# Nanobody substitutions at the surface of a Paenibacillus acetyltransferase

The target was an N-acetylglutamate synthase-like GNAT family acetyltransferase from Paenibacillus, possibly one domain of it: MKDFQVELWLREARMEDSVLVTKLIRESFQAQAQQLGLTEAEYPHYVAFEREKDSRERIIDTTVVVLYHLSNVPIGTIGYYAEGNNGIIERLAILPAYRGRSYGKELLQSAENDLFAVHDCQTVSISIAACFEKLQRYYESMKYVAIEKKKYPSLPFEVLHMQKTLDSWRRFYE

The starting binder was a nanobody, numbered sequentially rather than by an antibody scheme: QVQLQESGGGLVQPGGSLRLSCAASGTKSNLFTMGWYRQAPGKERELVASITISDRTKYAESVEGRFTISRDNVKNTLYLQMNSLKPEDTAMYYCRDFFRDSWGQGTQVTVSS

Here is the predicted structure of the unmutated complex.
Amino acid sequence: MKDFQVELWLREARMEDSVLVTKLIRESFQAQAQQLGLTEAEYPHYVAFEREKDSRERIIDTTVVVLYHLSNVPIGTIGYYAEGNNGIIERLAILPAYRGRSYGKELLQSAENDLFAVHDCQTVSISIAACFEKLQRYYESMKYVAIEKKKYPSLPFEVLHMQKTLDSWRRFYE
Amino acid sequence: QVQLQESGGGLVQPGGSLRLSCAASGTKSNLFTMGWYRQAPGKERELVASITISDRTKYAESVEGRFTISRDNVKNTLYLQMNSLKPEDTAMYYCRDFFRDSWGQGTQVTVSS
């Protein structure tokens, strides 16, 4: 009898995972930074340029999860927290070599399930660069609805805010 | 805070079928990536089947085509449908929640002619 490995599994990040989380985020968002024309020198706080200190703070202050492929290969991460009745999902990251296989759905659904079912959120929100039409369509396929586009003084691009409701989440899992 | 309880084991003849259940309870009982393991006497515990949050499934070669893992997210219950059972399937069967690293206490399956 041959053993097999679990295709995908996930674990909450701990402080000792901060370097790994930083690496996953930086590698996963590098292409977006290039498409937006951003450099770390000009925009050191953009998500693609996350420092280990930032990852440590998020692990302490919010929930950060790491996704593993074929036993022990880390391939992605997500962060999330609740603010009252609204869940915030951020930094959904999948390494480039593992994209196009719906692996991001595993991370997104784990965060949604925790926020809606455990934290009793009524809504869950995400935000993306508005120019990323494929990413918008991805979130729309996951039943997120565009709410507003907003220009922030600190960013050289419009941000699209999107939201998913409790009712939409329930209907998907009924 | 999750508690896992297996049920549905028993004695069955070769070629028979059983359906195992693993009920999750507690204040955080929603299902994550789950698996079924088994341990035969004198052997190490082995992963038999797994199912991810997005319903991706995998099976050990020895059970593929005969066993089906599934779940009900409303009832927070994991299932293992076991068909065409063989004496080699005799083992204690355990469910596992990979996210919380939690185990059930097991249910015995015995396949004997």
């Amino acid at each position: 009898m041959k053993d097999f490995q679990v295709e995908l599994w996930l674990r909450e990040a701990r402080m000792e995972d901060s370097v790994l989380v930083t690496k996953l985020i930086r590698e996963s968002f590098q292409a977006q930074a290039q498409q937006l024309g951003l450099t770390e020198a000009e925009y050191p706080h953009y998500v693609a340029f996350e420092r280990e200190k930032d990852s440590r703070e998020r692990i302490i202050d919010t929930t950060v999860v790491v996704l593993y492929h074929l036993s022990n290969v880390p391939i992605g991460t997500i962060g999330y927290y609740a603010e009252g009745n609204n869940g915030i999902i951020e930094r959904l990251a999948i390494l480039p070599a593992y994209r196009g296989r719906s692996y991001g759905k595993e991370l997104l659904q784990s965060a949604e399930n925790d926020l809606f079912a455990v934290h009793d959120c009524q809504t869950v929100s995400i935000s993306i660069a508005a120019c990323f039409e494929k990413l918008q369509r991805y979130y729309e396929s996951m039943k997120y609805v565009a709410i507003e586009k907003k220009k922030y003084p600190s960013l050289p691009f419009e941000v699209l805010h999107m939201q998913k409701t409790l009712d939409s989440w329930r209907r998907f899992y009924e | 805070q999750v508690q896992l309880q297996e049920s549905g084991g028993g004695l069955v003849q070769p070629g028979g079928s059983l359906r195992l259940s693993c009920a999750a309870s507690g204040t955080k009982s929603n299902l994550f990536t789950m698996g079924w393991y088994r341990q035969a006497p004198g052997k190490e515990r082995e992963l038999v089947a797994s199912i991810t949050i997005s319903d991706r499934t995998k099976y050990a070669e020895s059970v593929e085509g005969r066993f089906t893992i599934s779940r009900d997210n409303v009832k927070n219950t994991l299932y293992l449908q076991m068909n065409s059972l063989k004496p080699e399937d005799t083992a204690m069967y355990y469910c596992r929640d990979f996210f919380r690293d939690s185990w059930g206490q097991g249910t015995q399956v015995t396949v004997s002619s």

The site on the target comprised the N-terminal loop, a strand from Leu8 to Glu12, and a helical face from Tyr103 to Val118. All structures and binding outcomes were computed, not measured. Each variant was built on and compared with the baseline, the best design up to that point.

## The helical face, N-terminal loop and strand

A variant with glutamine in place of Phe32 in CDR1 and asparagine in place of Lys58 in CDR2 was predicted to come out ahead of the starting design. Gln32 kept the phenylalanine's contact with target Ser110 and added a hydrogen bond, a plausible benefit of pairing an amide with a hydroxyl. Asn58 still touched target Phe4 but gave up the lysine's contacts with Gln5 and Glu7. The contributions could not be separated, and both substitutions entered the baseline.

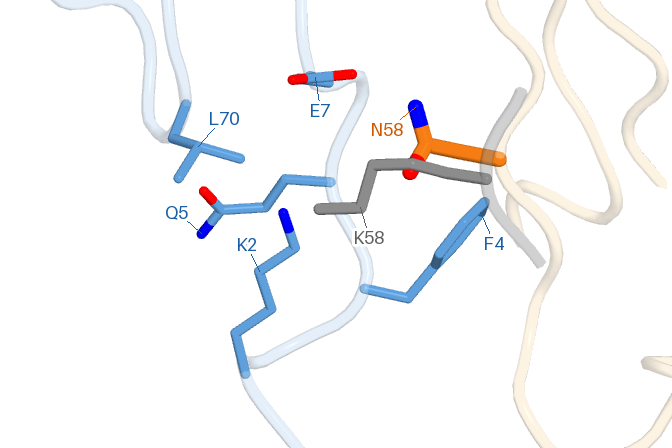
Asparagine in place of Lys58 near target Phe4, Gln5 and Glu7, with the old side chain gray, the new one orange and target residues blue. Each close-up shows one of several predicted models, with close polar atoms joined by dashes; the text goes by what most predictions agree on, which may be fewer bonds.

Grafting tyrosine in place of Phe99 in CDR3 loosened the modelled grip on the target. The phenylalanine had rested against target Leu10, Arg11, Glu12 and Val65, whereas tyrosine lost Glu12 and Val65. The added hydroxyl may have fitted poorly in this partly nonpolar spot, and Phe99 was retained.

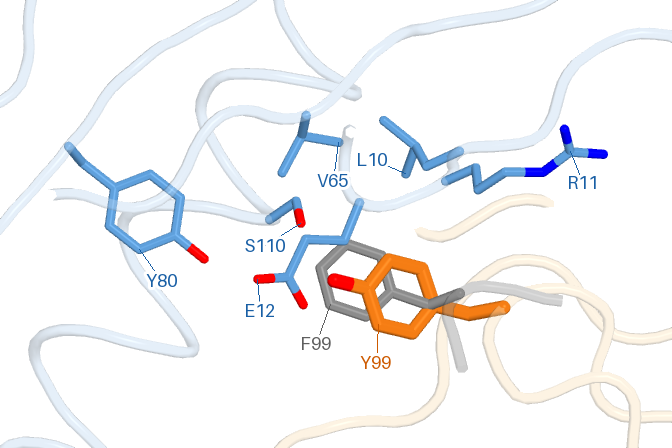
Tyrosine in place of Phe99, with target Leu10, Arg11, Glu12 and Val65.

## CDR1 and the residues around it

Predicted affinity was lower with serine in place of Thr27 in CDR1 and asparagine in place of Thr52 in CDR2. Either residue at position 27 only grazed target Val118. Thr52, however, had lain against target Leu8 and Glu106 and hydrogen-bonded to the glutamate, while asparagine scarcely reached either. That loss was the likelier cause, and neither substitution was kept.

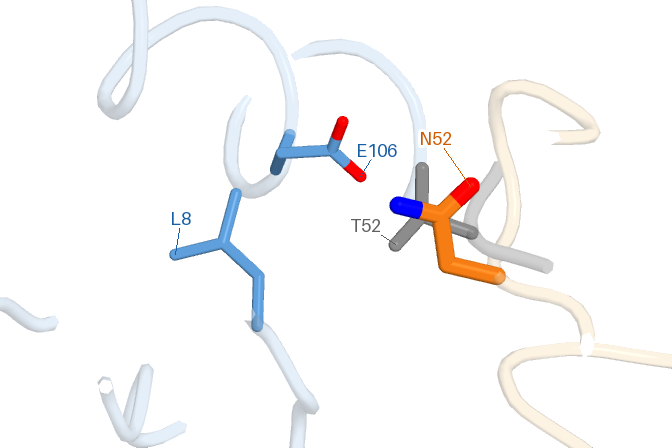
Asparagine in place of Thr52, with target Leu8 and Glu106.

Threonine in place of Asn30 in CDR1, together with valine in place of Phe98 in CDR3, was flagged as probably neutral for affinity. Thr30 lost the hydrogen bond to target Asn113 and exchanged contact with Val118 for Tyr173. Val98 kept target Trp9 but no longer reached Val6. Gains elsewhere, including a salt bridge from binder Lys28 to target Asp120, may have offset these losses. The baseline stood.

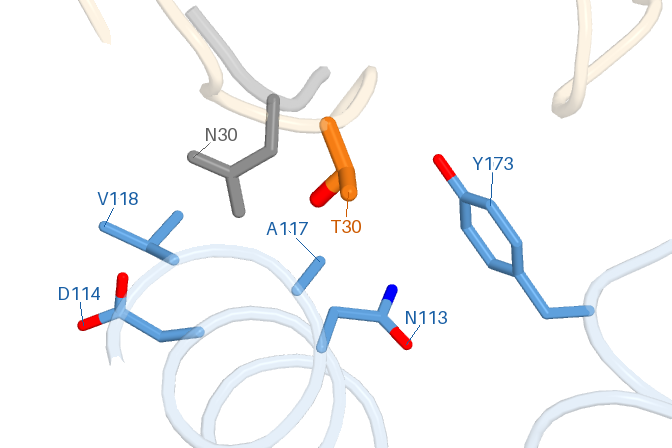
Threonine in place of Asn30, with target Asn113, Val118 and Tyr173.

Lysine in place of Thr52 was expected to fall far behind the baseline if tested. No reliable bound arrangement emerged, so its contacts could not be read. Although lysine could in principle pair with target Glu106, this result and the earlier asparagine suggested that the space beside target Leu8 and Glu106 suited a compact hydroxyl-bearing residue. Thr52 stayed.

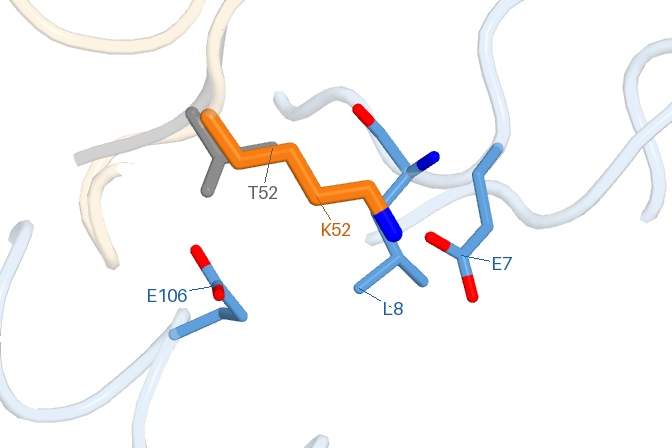
Lysine in place of Thr52, laid onto the baseline's pose, with target Glu7, Leu8 and Glu106.

Introducing leucine in place of Lys28 in CDR1 weakened the predicted hold, and it was not adopted. The lysine had only brushed target Glu12 and Val118, and leucine made no consistent contact. Losing a positive charge near an acidic surface may have mattered, although such marginal contacts explained little.

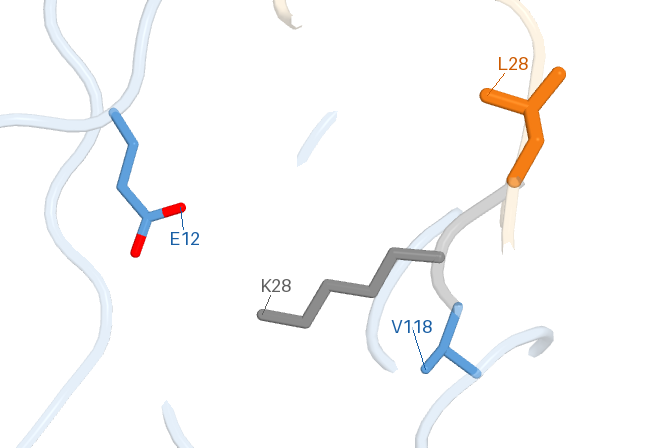
Leucine in place of Lys28, with target Glu12 and Val118.

## CDR2 and the acidic residues of the site

Computed affinity fell with arginine in place of Leu31 in CDR1 and aspartate in place of Asn58. Leu31 had only just reached target Asn113, and arginine found no stable partner. Asp58 retained contact with target Phe4 but put a negative charge near Glu7, and binder Arg56 lost its salt bridge to target Glu106. Repulsion was a plausible contributor, though it was not isolated. Both substitutions were dropped.

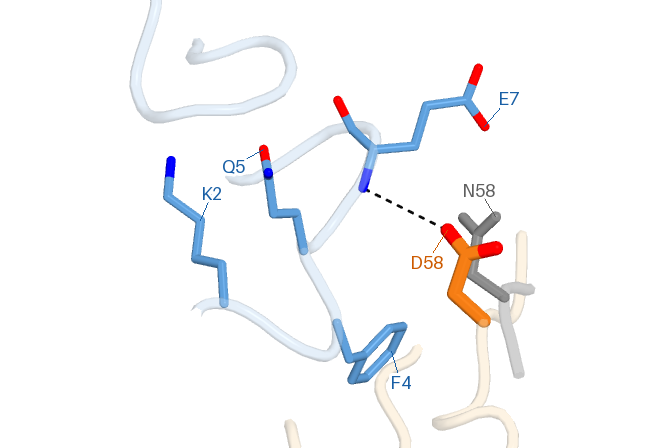
Aspartate in place of Asn58, with target Phe4, Gln5 and Glu7.

Asparagine in place of Ser54 in CDR2, combined with leucine in place of Arg100 in CDR3, was flagged as a possible loss of affinity. Ser54 had hydrogen-bonded to target Glu106, and Arg100 had sat at the edge of contact with target Asp114. The variant could not be placed on the target with confidence, so the role of each substitution remained unclear, and neither was kept.

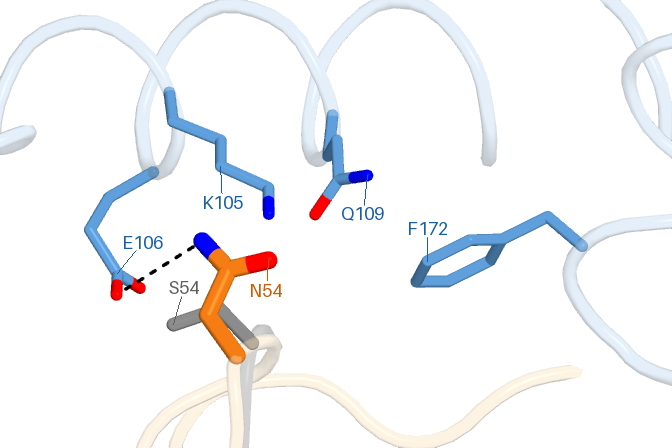
Asparagine in place of Ser54, with target Lys105, Glu106 and Gln109.

A variant with aspartate in place of Leu31 and lysine in place of Ser54 was predicted to trail the baseline. Asp31 made no lasting contact. Lys54 replaced the serine's hydrogen bond with a salt bridge to target Glu106 and also bonded to Gln109. However, the nanobody shifted, and binder Asn30 and Gln32 lost contacts with the helix. The new charge pair apparently did not compensate, and the baseline was unchanged.

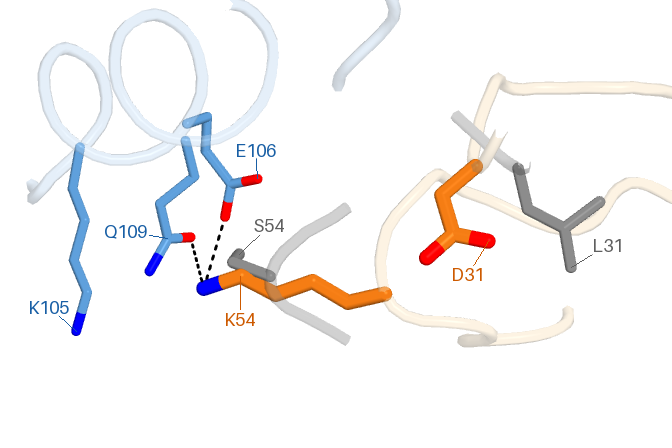
The variant with lysine in place of Ser54 and aspartate in place of Leu31, shown with target Lys105, Glu106 and Gln109.

## The strand around Trp9 and Leu10

Grafting serine in place of Thr33 in CDR1 improved the modelled grip. Threonine had leaned on target Trp9, whereas serine contacted Leu10 and hydrogen-bonded to its backbone. Binder Phe99 also gained a backbone hydrogen bond with target Glu12, and binder Asp101 a salt bridge with target Arg14. Removing the branching methyl group may have let the nanobody settle against the strand. Ser33 joined the baseline.

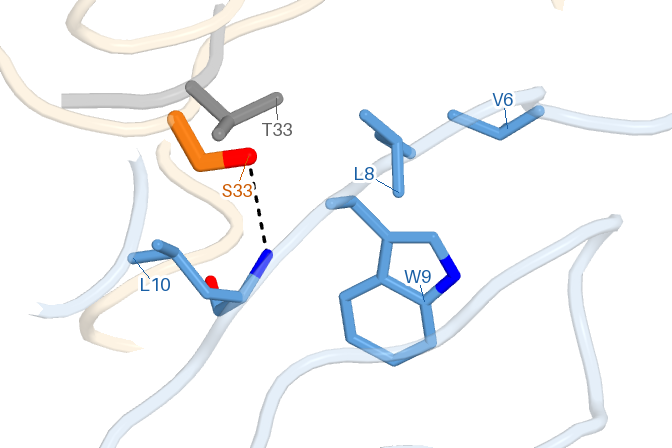
Serine in place of Thr33, with target Leu8, Trp9 and Leu10.

Predicted affinity was lower with isoleucine in place of Phe98. Both side chains touched target Trp9, but binder Ser33 lost its contact and hydrogen bond with target Leu10. The cost therefore seemed indirect. Branching alone was a doubtful explanation, since valine had been tolerated here in an earlier paired variant. Phe98 was retained.

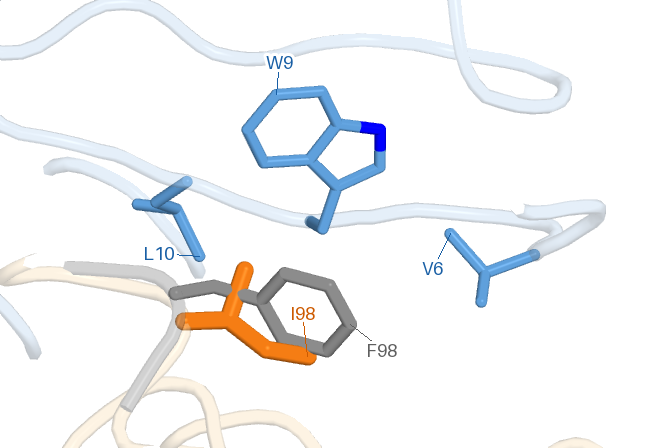
Isoleucine in place of Phe98, with target Val6, Trp9 and Leu10.

## Between the strand and the helix

Proline in place of Ile53 in CDR2 was flagged as a possible gain in affinity. Isoleucine had lain along the target helix at Glu106, Gln109 and Asn113, while proline spanned from Leu10 on the strand to Gln109 and Ser110. Neighboring binder Ser54 gained contact with target Lys105 and a backbone hydrogen bond to Glu106. The compact ring may have fitted this junction while steadying the loop, and it was carried forward.

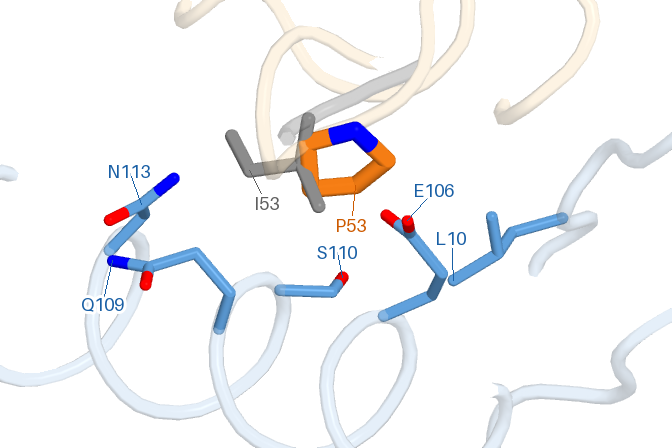
Proline in place of Ile53, with target Leu10, Glu106, Gln109, Ser110 and Asn113.

Arginine in place of Pro53 was expected to come out far behind the baseline. It touched target Gln109, Ser110 and Asn113 and made a backbone hydrogen bond to Glu106, but it lost Leu10, and binder Ser54 lost target Lys105. A long, charged side chain probably suited the junction poorly, although the contacts did not fully account for so large a drop. Pro53 stayed.

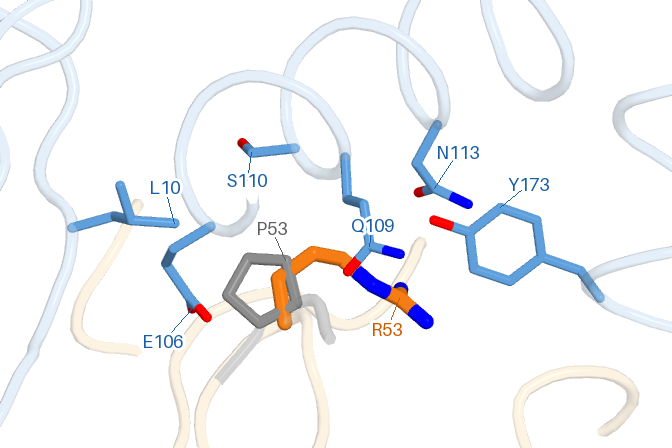
Arginine in place of Pro53, with target Leu10, Glu106, Gln109, Ser110 and Asn113.

## CDR1 and CDR3 along the helix and strand

Introducing valine in place of Asn30 and leucine in place of Phe99 tightened the predicted hold. Asn30 had touched target Val118, and valine added Ala117, matching a nonpolar side chain to a nonpolar patch. Leu99 preserved the phenylalanine's backbone hydrogen bonds with target Leu10 and Glu12 and all its packing, including Val65. Binder Gln32 gained hydrogen bonds to target Asn113 and Asp114. Neither substitution could be credited alone, and both entered the baseline.

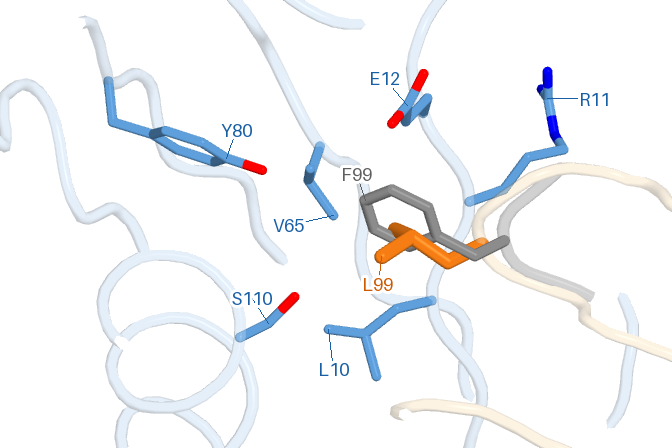
Leucine in place of Phe99, with target Leu10, Arg11, Glu12 and Val65.

Computed affinity was essentially unchanged with asparagine in place of Ser33. Asparagine kept the contact and backbone hydrogen bond with target Leu10 and also touched Trp9. This suggested that reaching the strand backbone at Leu10 mattered more than minimal size. The baseline kept serine.

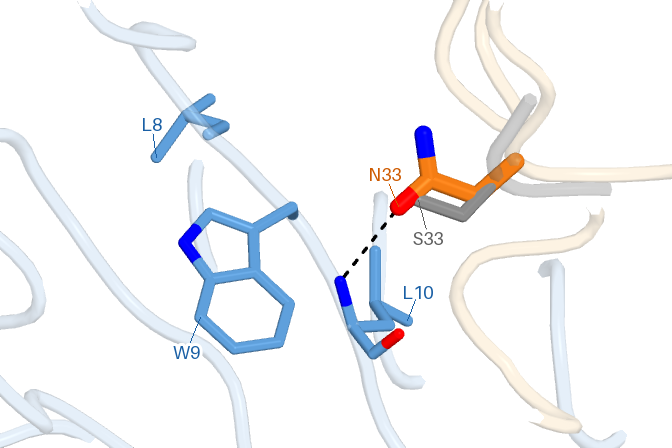
Asparagine in place of Ser33, with target Leu8, Trp9 and Leu10.

Threonine in place of Ser33, together with tyrosine in place of Phe98, was flagged as a possible loss of affinity. Tyr98 touched target Val6 and Trp9 as phenylalanine had. Thr33 returned to Trp9 and gave up the bond to Leu10, while binder Val30 lost target Ala117 and Val118. The earlier comparison of serine and threonine pointed to position 33, though a cost from tyrosine could not be excluded. Neither was kept.

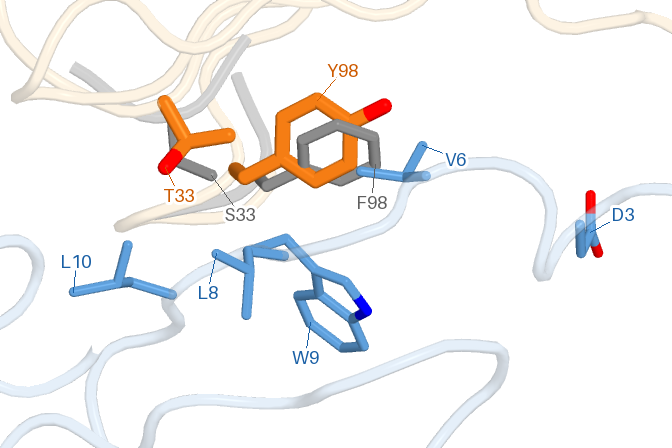
Tyrosine in place of Phe98 and threonine in place of Ser33, with target Val6, Trp9 and Leu10.

## The resulting complex

The best design carried Val30, Gln32, Ser33, Pro53, Asn58 and Leu99. It was predicted to bind far better than the starting nanobody, with a confidently modelled interface.

Its sequence was: QVQLQESGGGLVQPGGSLRLSCAASGTKSVLQSMGWYRQAPGKERELVASITPSDRTNYAESVEGRFTISRDNVKNTLYLQMNSLKPEDTAMYYCRDFLRDSWGQGTQVTVSS

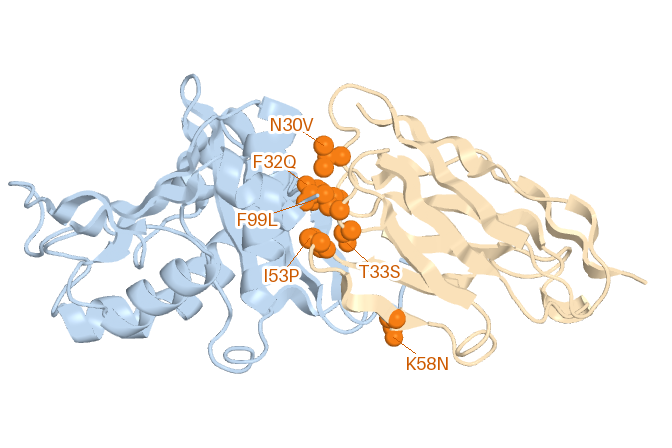
The whole final complex, with the target pale blue, the binder pale orange and side chains that differ from the start as orange spheres.

## Side-chain preferences of the site

Along the target strand, the predictions favored serine or asparagine at binder position 33, bonding to the Leu10 backbone. They favored leucine or phenylalanine at binder position 99, reaching target Val65 while the main chain paired with Leu10 and Glu12. Binder Phe98 covered target Val6 and Trp9.

Along the helix, the predictions favored small hydroxyl-bearing residues at binder positions 52 and 54 around target Glu106, with proline between them facing target Leu10 and Ser110. They also favored binder Gln32 among target Ser110, Asn113 and Asp114, binder Val30 against target Ala117 and Val118, and a neutral binder Asn58 beside target Glu7, although these were adopted only in paired substitutions. Around the rim, binder Lys28, Arg56, Arg96 and Arg100 formed modelled salt bridges with acidic target residues, and binder Asp101 paired with target Arg14.

The predictions most strongly disfavored long, positive side chains at binder positions 52 and 53, despite the nearby target Glu106. They also disfavored leucine at 28, threonine at 33, isoleucine at 98 and tyrosine at 99. Evidence from paired substitutions argued more tentatively against a charge at 31, a larger residue at 54 and an acid at 58.